# An antibody Fv against a Mesorhizobium HNH endonuclease

The target was an HNH endonuclease from Mesorhizobium, or possibly one domain of it: MPDTGGRRKRGSEWKLSNAHEVRQLVRVQCGLCNVRRWYQPGDLKEIFGDIEAELVGSKMSCERCGKHEFMHVETQNPTARERQGIRVRRLAEIRVIRRVLWRDED

The starting binder was an antibody Fv, with heavy-chain (VH) and light-chain (VL) variable domains: VH: QVQLVQSGSEVKKPGASVTVSCKASGYTFTKYAIHWVRQAPGQGLEWIGWIDIDGGETNYGQKFEDRVSMTRETSISTAYMELRSLRSDDTAVYYCLTNILRGDKYQAYWGQGTLVTVSS VL: DIQMTQSPSTLSASVGDRVTITCRASQTIKKGLAWYQQKPGKAPNILIYKADTLINGVPARFSGGGSGTEFTLTISGLQPDDFATYYCQQFGGFHITFGQGTKVEIK

Backbone model:
Amino acid sequence: MPDTGGRRKRGSEWKLSNAHEVRQLVRVQCGLCNVRRWYQPGDLKEIFGDIEAELVGSKMSCERCGKHEFMHVETQNPTARERQGIRVRRLAEIRVIRRVLWRDED
Amino acid sequence: QVQLVQSGSEVKKPGASVTVSCKASGYTFTKYAIHWVRQAPGQGLEWIGWIDIDGGETNYGQKFEDRVSMTRETSISTAYMELRSLRSDDTAVYYCLTNILRGDKYQAYWGQGTLVTVSS
Amino acid sequence: DIQMTQSPSTLSASVGDRVTITCRASQTIKKGLAWYQQKPGKAPNILIYKADTLINGVPARFSGGGSGTEFTLTISGLQPDDFATYYCQQFGGFHITFGQGTKVEIK
């Protein structure tokens, strides 16, 4: 399945597993704050499931403004030279916190 | 009292380079990107690129990718834009600007502009 | 890159008129649009961001609308101070682009 950079329709979409298979990175940018982060598709898949790569933006918020409505996402396959200037943010840990809720018996 | 103060006007010959500086005050410099925008005489606004001050990552307009470099020196709250291989159609006023969100209040702050004239 | 097309290029109007400037994006930018006002010899001033959100201190006669690919700036009750050039600017893509500008002149 060719990746033509933004030509894909929603719903048929290039999923995180597809991007991982071809060794792409996921570039996420807040259009309001002009902050850019790079992610491994496999790490995002562990967090969000195997969703369409384009939907990642709606699931993340900008670390500067707290908003997610201006998050732009694109899958990219940077060259080895381009990767020299890229620092990929990697998933270190998913922490599960148990929260206890009580209710009285009727 | 956010202020962006740019370096003075420049006259250059074709083939030279120019560097415009932009000194910021009144806000946390590393928190917000600096954009560079130019305007040729009698023409519209043209975005050149931005620099993320914290990490130093840049994003250049396609037209400028091969000729522009944006840097910053955080210790003196100053951003720099270098444009190389100047041509006469690079004659323009060059602006720096930052967009600041404080709470729910958004504002754009522009430098005063720097005229760069490229002539034989 | 996302191209922004403004219309009209020039608009003649009288004080008190209602004027509308249109900006069209070559692909969807959702609400990723800002409007600027520029007077001769001065840097632009932002009026609106997120297509319809008025910047603090901008007079209420300015309003913005639209989403996706079609956007408008409306000035209701044009004042002498409003004769200027207006630009739309998108931040819906990875690069920023401006419209070519609309000059609002006294009729």

The site combined strand residues, including Arg27, Gln29, Asn34, Arg36 and His72, with loop residues such as Gly31, Leu32, Arg64, Lys67 and Phe70. At the start, the heavy chain lay mainly against Asn34, Arg36 and Arg64, and the light chain mainly against Leu32, Phe70 and the strands around Gln29 and His72.

Every structure and outcome here was computed, and none was measured in an assay. Residues are numbered sequentially along each chain. Those marked heavy-chain or light-chain belong to the binder, and their contact partners belong to the target. Each round was built on, and compared with, the best design so far, called the baseline.

## The CDR loops facing Arg64 and His72

Round 1 changed heavy-chain aspartate 52 to tryptophan and light-chain glycine 92 to isoleucine. The variant was dropped, with far weaker predicted binding. Heavy-chain Asp52 in CDR-H2 had formed a salt bridge with Arg64, and light-chain Gly92 in CDR-L3 a backbone hydrogen bond with His72. The variant could not be placed reliably on the target. Lost charge pairing or added bulk could each have been responsible.

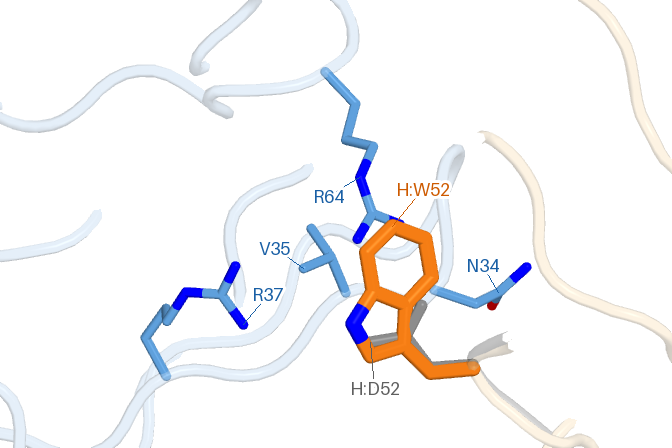
Heavy-chain aspartate 52 to tryptophan, laid onto the earlier pose near Asn34, Val35 and Arg64, with the old side chain gray, the new one orange and target residues blue. Only one of the repeated predictions is pictured each time, with dashes for its possible hydrogen bonds; a bond that most other predictions lack is treated as absent in the text.

Round 2 changed light-chain phenylalanine 91 to methionine and phenylalanine 94 to tyrosine. One would expect this variant to bind far more weakly than the baseline. Light-chain Phe91 had rested against Gly31, Leu32 and Phe70, with a backbone hydrogen bond to His72. Light-chain Phe94 had covered Arg27, Gln29 and His72 through Glu74. No dependable arrangement emerged, perhaps because flexible methionine replaced a flat ring poorly.

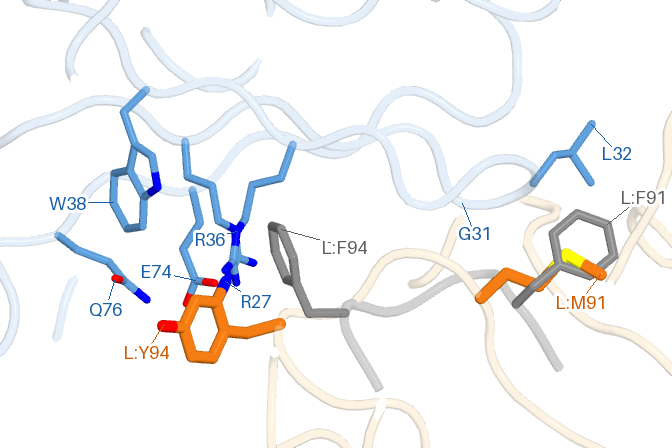
Light-chain phenylalanine 91 to methionine and phenylalanine 94 to tyrosine, with target Arg27, Gly31, Leu32 and Glu74.

In round 3, heavy-chain asparagine 59 to glutamine with tyrosine 106 to valine gave a weaker predicted binder. Heavy-chain Asn59 had only grazed Gln29 and Arg36, while heavy-chain Tyr106 in CDR-H3 had leaned on Leu32. The variant's position was uncertain, but valine may have been too short to cover that leucine.

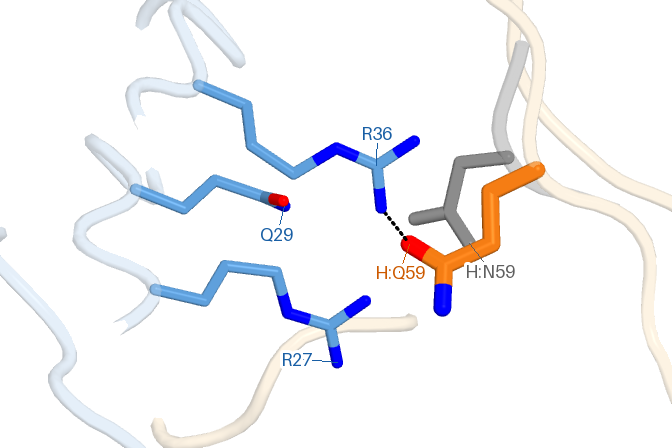
Heavy-chain asparagine 59 to glutamine, with target Arg27, Gln29 and Arg36.

Round 4 changed heavy-chain lysine 31 to aspartate and asparagine 59 to aspartate. The pair far outperformed the baseline in predicted binding, and both were carried forward. Heavy-chain Lys31 in CDR-H1 had hardly met Arg64, whereas aspartate lay against it, forming a salt bridge and a backbone hydrogen bond. Heavy-chain Asp59 turned a marginal contact into salt bridges with Arg27 and Arg36.

Contacts around Asn34 also rearranged, and light-chain Gly92 lost its bond to His72. Placing negative charges opposite arginines was the likely source of the gain, though the share of each substitution was unknown.

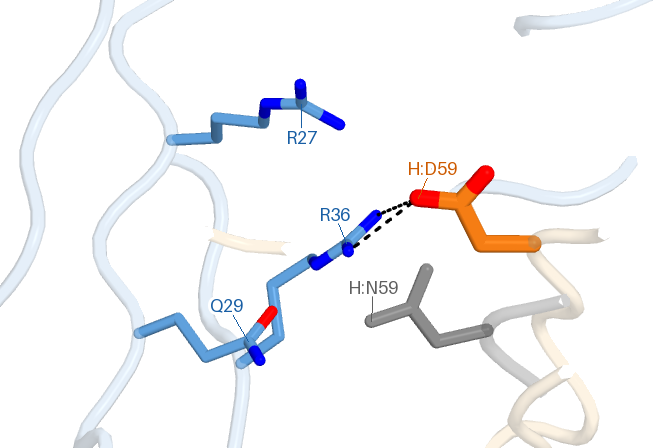
Heavy-chain asparagine 59 to aspartate, with target Arg27, Gln29 and Arg36.

## The light chain opposite Gly31, Leu32 and Phe70

After round 5's substitutions, light-chain glycine 93 to methionine and isoleucine 96 to tyrosine, the Fv was predicted to bind far more loosely. Position 93 kept its backbone bond to His72, and light-chain Tyr96 reached the Gly31 backbone, where isoleucine had made no lasting contact. However, heavy-chain His35 and Trp50 each lost a contact with Asn34, and light-chain Lys50 came close to the like-charged Lys67. The added bulk may have shifted the interface at a cost exceeding the new bonds.

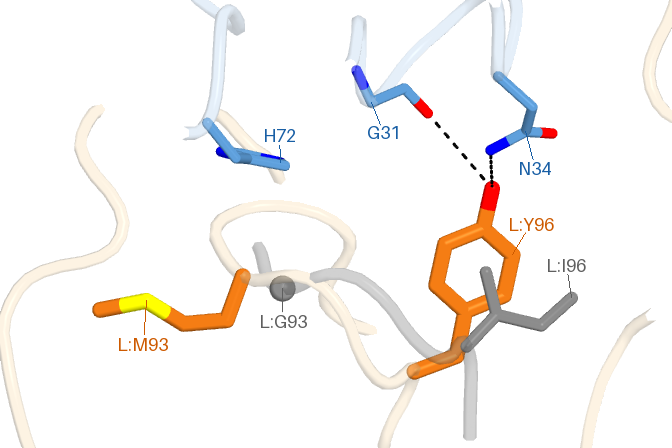
Light-chain glycine 93 to methionine and isoleucine 96 to tyrosine, with target Gly31, Asn34 and His72.

Round 6 tried light-chain phenylalanine 91 to asparagine and phenylalanine 94 to leucine. This variant was discarded as a much poorer predicted binder. Both rings were removed from the target surface, and no trustworthy complex resulted. Small, polar asparagine seemed ill suited to the hydrophobic patch at Leu32 and Phe70, although the leucine could also have contributed.

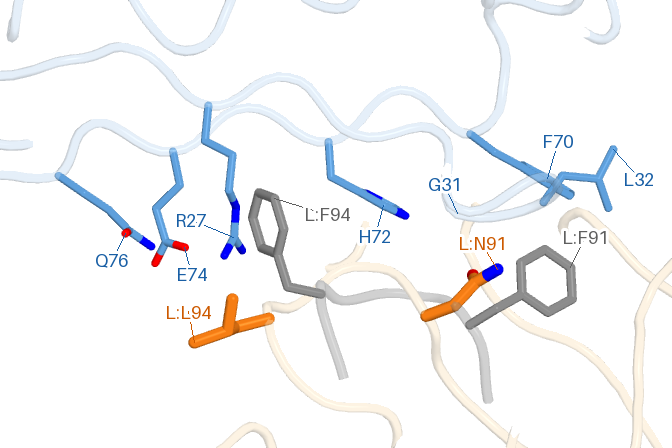
Light-chain phenylalanine 91 to asparagine and phenylalanine 94 to leucine, with target Arg27, Leu32, Phe70 and His72.

Round 7 combined heavy-chain aspartate 31 to lysine with light-chain phenylalanine 91 to leucine. One would expect much weaker binding than the baseline's. The lysine put a positive charge back where aspartate had paired with Arg64, and leucine offered hydrophobicity without a ring for Phe70. With no reliable placement, the two effects could not be separated.

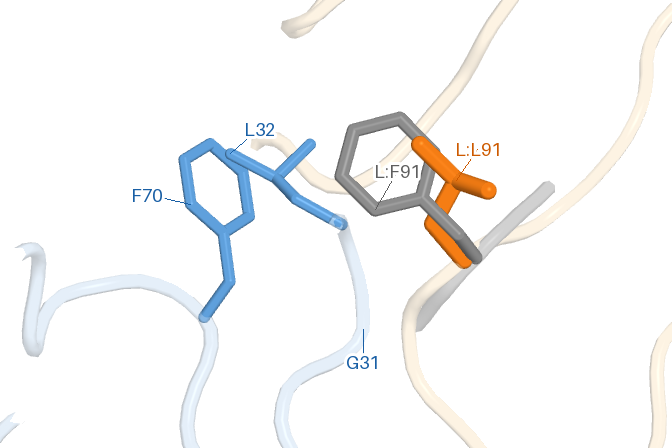
Light-chain phenylalanine 91 to leucine, with target Gly31, Leu32 and Phe70.

In round 8, light-chain glycine 92 to threonine with phenylalanine 94 to histidine produced a far weaker predicted binder, whose orientation was unresolved. Light-chain Gly92 had only brushed His72, but glycine permits tight spacing and backbone angles that threonine resists. Histidine also brought polarity to the position covering Arg27, Gln29 and His72.

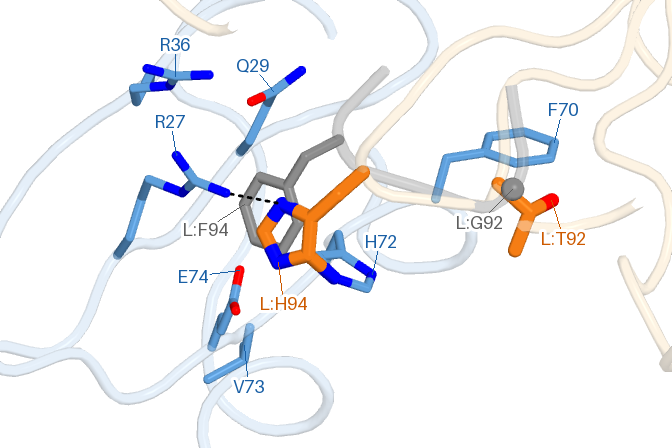
Light-chain glycine 92 to threonine and phenylalanine 94 to histidine, with target Arg27, Gln29, Phe70 and His72.

Round 9 changed light-chain lysine 31 to phenylalanine and tyrosine 49 to threonine. Its predicted binding fell far below the baseline's. The lysine in CDR-L1 had lain against Phe70, and the framework tyrosine against Leu32, but their replacements scarcely reached those partners. Although light-chain Lys50 gained contact with Leu32, heavy-chain Ala33, His35 and Trp50 lost contacts with Asn34. Looser packing on one side apparently spread across the interface.

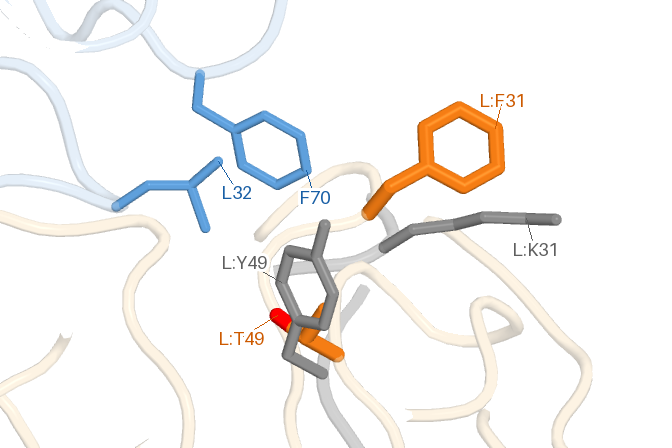
Light-chain lysine 31 to phenylalanine and tyrosine 49 to threonine, with target Leu32 and Phe70.

## The strands carrying Gln29, Asn34 and Arg36

After heavy-chain alanine 33 to proline and light-chain phenylalanine 94 to valine in round 10, the Fv was predicted to bind more tightly, and both entered the baseline. Proline kept alanine's contact with Asn34 and added Val35, and it may have stiffened CDR-H1. Valine still met Arg27, Gln29 and His72, but gave up Val73, Glu74 and a backbone bond to Gln29. Heavy-chain Asp59 also lost its salt bridge to Arg27. A ring at light-chain 94 was therefore dispensable here, though valine was not shown to help by itself.

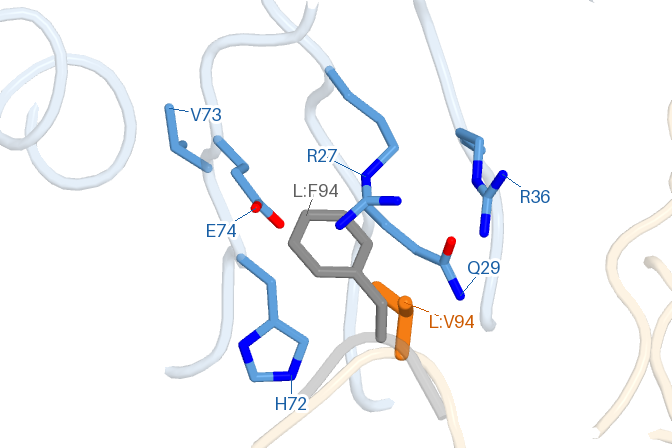
Light-chain phenylalanine 94 to valine, with target Arg27, Gln29, His72, Val73 and Glu74.

Round 11 paired heavy-chain isoleucine 53 to proline with light-chain isoleucine 96 to tyrosine. The variant was set aside, with weaker predicted binding. Light-chain Tyr96 gained a hydrogen bond to Asn34, but heavy-chain Pro33 lost Val35. Neither residue at heavy-chain 53 touched the target consistently, so any harm there was presumably indirect, perhaps through the shape of CDR-H2.

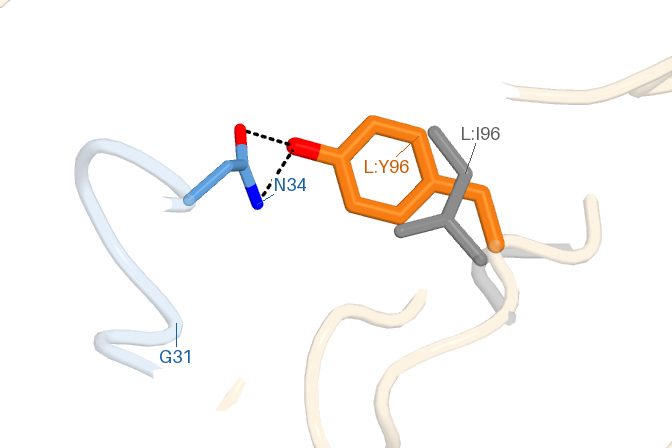
Light-chain isoleucine 96 to tyrosine, with target Gly31 and Asn34.

Round 12 changed heavy-chain glutamate 57 to lysine and tyrosine 106 to arginine. One would expect this Fv to hold the target far more weakly. The glutamate had formed a salt bridge with Arg36 and both touched and hydrogen-bonded to Trp38. The tyrosine had covered Leu32 and bonded to its backbone. No convincing complex was found, plausibly because both substitutions brought positive charge to an already basic site.

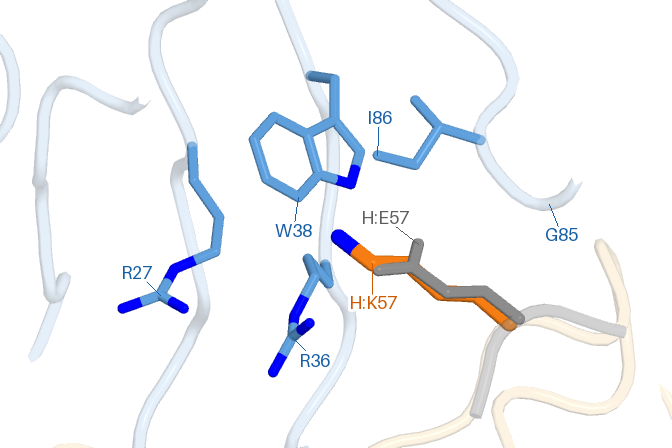
Heavy-chain glutamate 57 to lysine, laid onto the earlier pose, with target Arg27, Arg36 and Trp38.

In round 13, heavy-chain tyrosine 32 to phenylalanine with light-chain valine 94 to leucine gave a much weaker predicted binder. Phenylalanine kept the tyrosine's contacts with Cys33 and Arg64. Leucine kept Arg27 but exchanged Gln29 and His72 for Glu74. The salt bridge from heavy-chain Asp54 to Arg87 disappeared, as did the hydrogen bond from heavy-chain Asn99 to Asn34. These conservative changes may have nudged the whole Fv, but the contacts did not reveal which mattered.

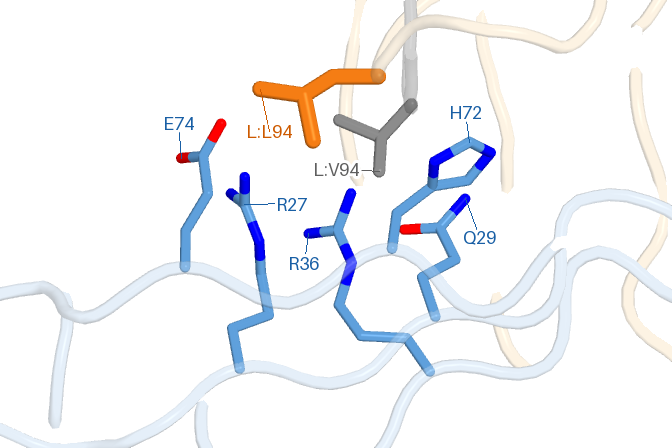
Light-chain valine 94 to leucine, with target Arg27, Gln29, His72 and Glu74.

## CDR-L3 and the neighbouring loops

Round 14 changed light-chain phenylalanine 91 to arginine and glycine 92 to serine. The pair greatly underperformed the baseline in predicted binding and yielded no settled placement. Arginine put a charge where the ring had met Gly31, Leu32 and Phe70, a likely penalty. Even serine may have been awkward beside His72.

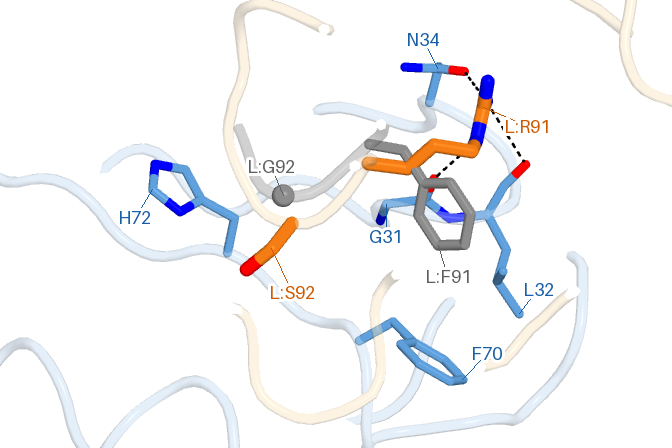
Light-chain phenylalanine 91 to arginine and glycine 92 to serine, with target Gly31, Leu32, Phe70 and His72.

After heavy-chain glutamate 57 to phenylalanine and light-chain glycine 32 to asparagine in round 15, predicted binding was far looser and the geometry uncertain. Phenylalanine could reproduce neither the salt bridge to Arg36 nor the side-chain hydrogen bond to Trp38. Asparagine added bulk where glycine had just skimmed Phe70.

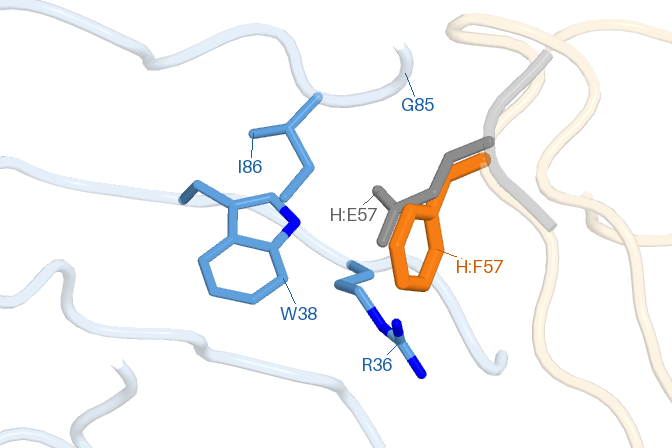
Heavy-chain glutamate 57 to phenylalanine, laid onto the earlier pose, with target Arg36 and Trp38.

Round 16 changed heavy-chain aspartate 31 to lysine and aspartate 59 to asparagine. The variant was rejected, its predicted binding much reduced. Undoing round 4 removed the acidic partners it had supplied for Arg64 and Arg36, and the Fv could no longer be positioned reliably. The pair thus still appeared important after round 10's changes.

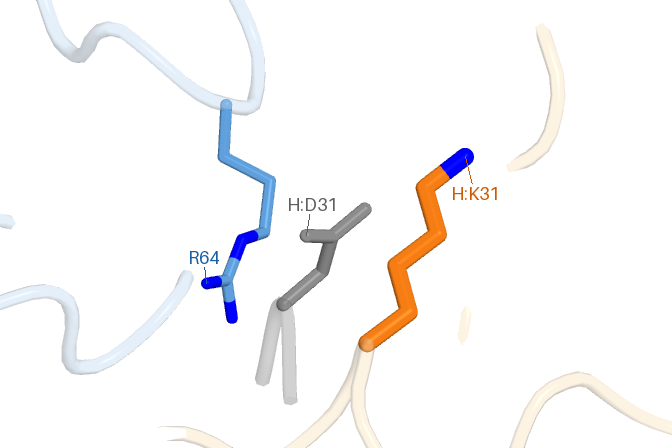
Heavy-chain aspartate 31 to lysine, with target Arg64.

Round 17 combined heavy-chain histidine 35 to threonine with light-chain isoleucine 96 to tyrosine. One would expect tighter binding than the baseline's, and both were carried forward. Threonine kept a hydrogen bond to Asn34 but gave up histidine's packing. Unlike the isoleucine, light-chain Tyr96 lay against Asn34 and hydrogen-bonded to both it and the Gly31 backbone. Heavy-chain Trp50 also closed onto Asn34, while heavy-chain Asn99 lost its bond there.

The same tyrosine had appeared in the poorer variants of rounds 5 and 11, both retaining heavy-chain His35. The smaller threonine may have made room for it, although its partner substitutions could instead have caused those earlier losses.

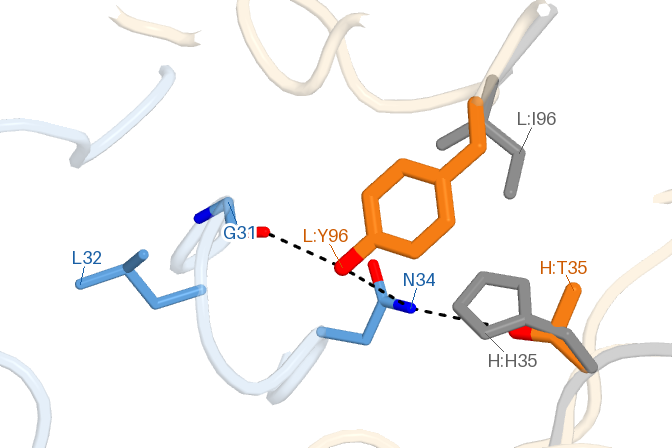
Heavy-chain histidine 35 to threonine and light-chain isoleucine 96 to tyrosine, with target Gly31, Leu32 and Asn34.

In round 18, light-chain phenylalanine 91 to methionine with glycine 92 to glutamine made a far weaker predicted binder, with no well-defined placement. As before, losing the ring against Leu32 and Phe70, crowding His72, or both could have explained it.

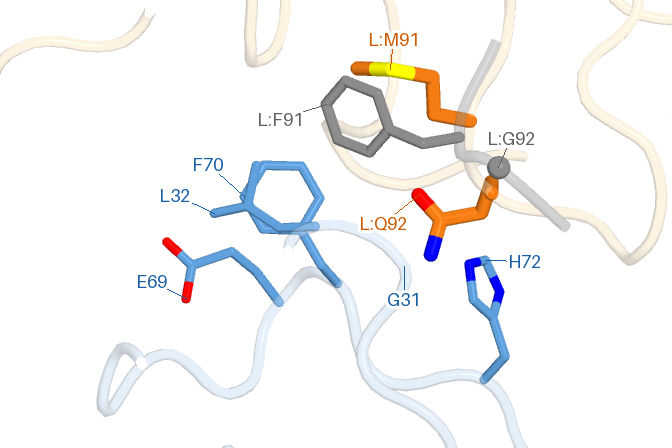
Light-chain phenylalanine 91 to methionine and glycine 92 to glutamine, with target Gly31, Leu32, Phe70 and His72.

## The interface as a whole

The best design came from round 17, with a confidently modelled interface and far stronger predicted binding than the start. It had acquired heavy-chain Asp31, Pro33, Thr35 and Asp59, and light-chain Val94 and Tyr96.

Its sequences were: VH: QVQLVQSGSEVKKPGASVTVSCKASGYTFTDYPITWVRQAPGQGLEWIGWIDIDGGETDYGQKFEDRVSMTRETSISTAYMELRSLRSDDTAVYYCLTNILRGDKYQAYWGQGTLVTVSS VL: DIQMTQSPSTLSASVGDRVTITCRASQTIKKGLAWYQQKPGKAPNILIYKADTLINGVPARFSGGGSGTEFTLTISGLQPDDFATYYCQQFGGVHYTFGQGTKVEIK

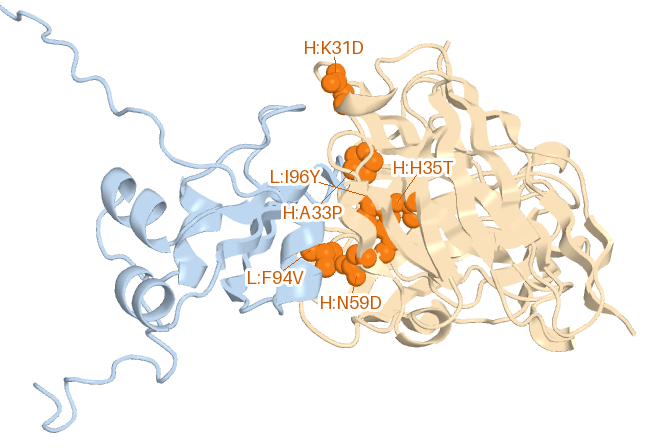
The whole final complex, with the target pale blue, the binder pale orange and side chains that differ from the start as orange spheres.

The predictions favored acidic side chains opposite the target's basic residues. Heavy-chain Asp31 paired with Arg64, and heavy-chain Glu57 and Asp59 with Arg36. Heavy-chain Asp54 and Asp104, neither of them varied, paired with Arg87 and Lys67.

Around Asn34, they favored close packing with hydrogen bonding, supplied by heavy-chain Pro33, Thr35 and Trp50 together with light-chain Tyr96. Against Leu32 and Phe70, they favored aromatic rings at light-chain 49 and 91 and heavy-chain 106. Compact valine sufficed at light-chain 94, over Arg27, Gln29 and His72.

They disfavored variants that removed acids facing arginines, replaced light-chain Phe91, or put side chains on light-chain glycines 32, 92 and 93. Because every round changed two residues, these preferences were inferences from pairs, strongest where the same pattern recurred.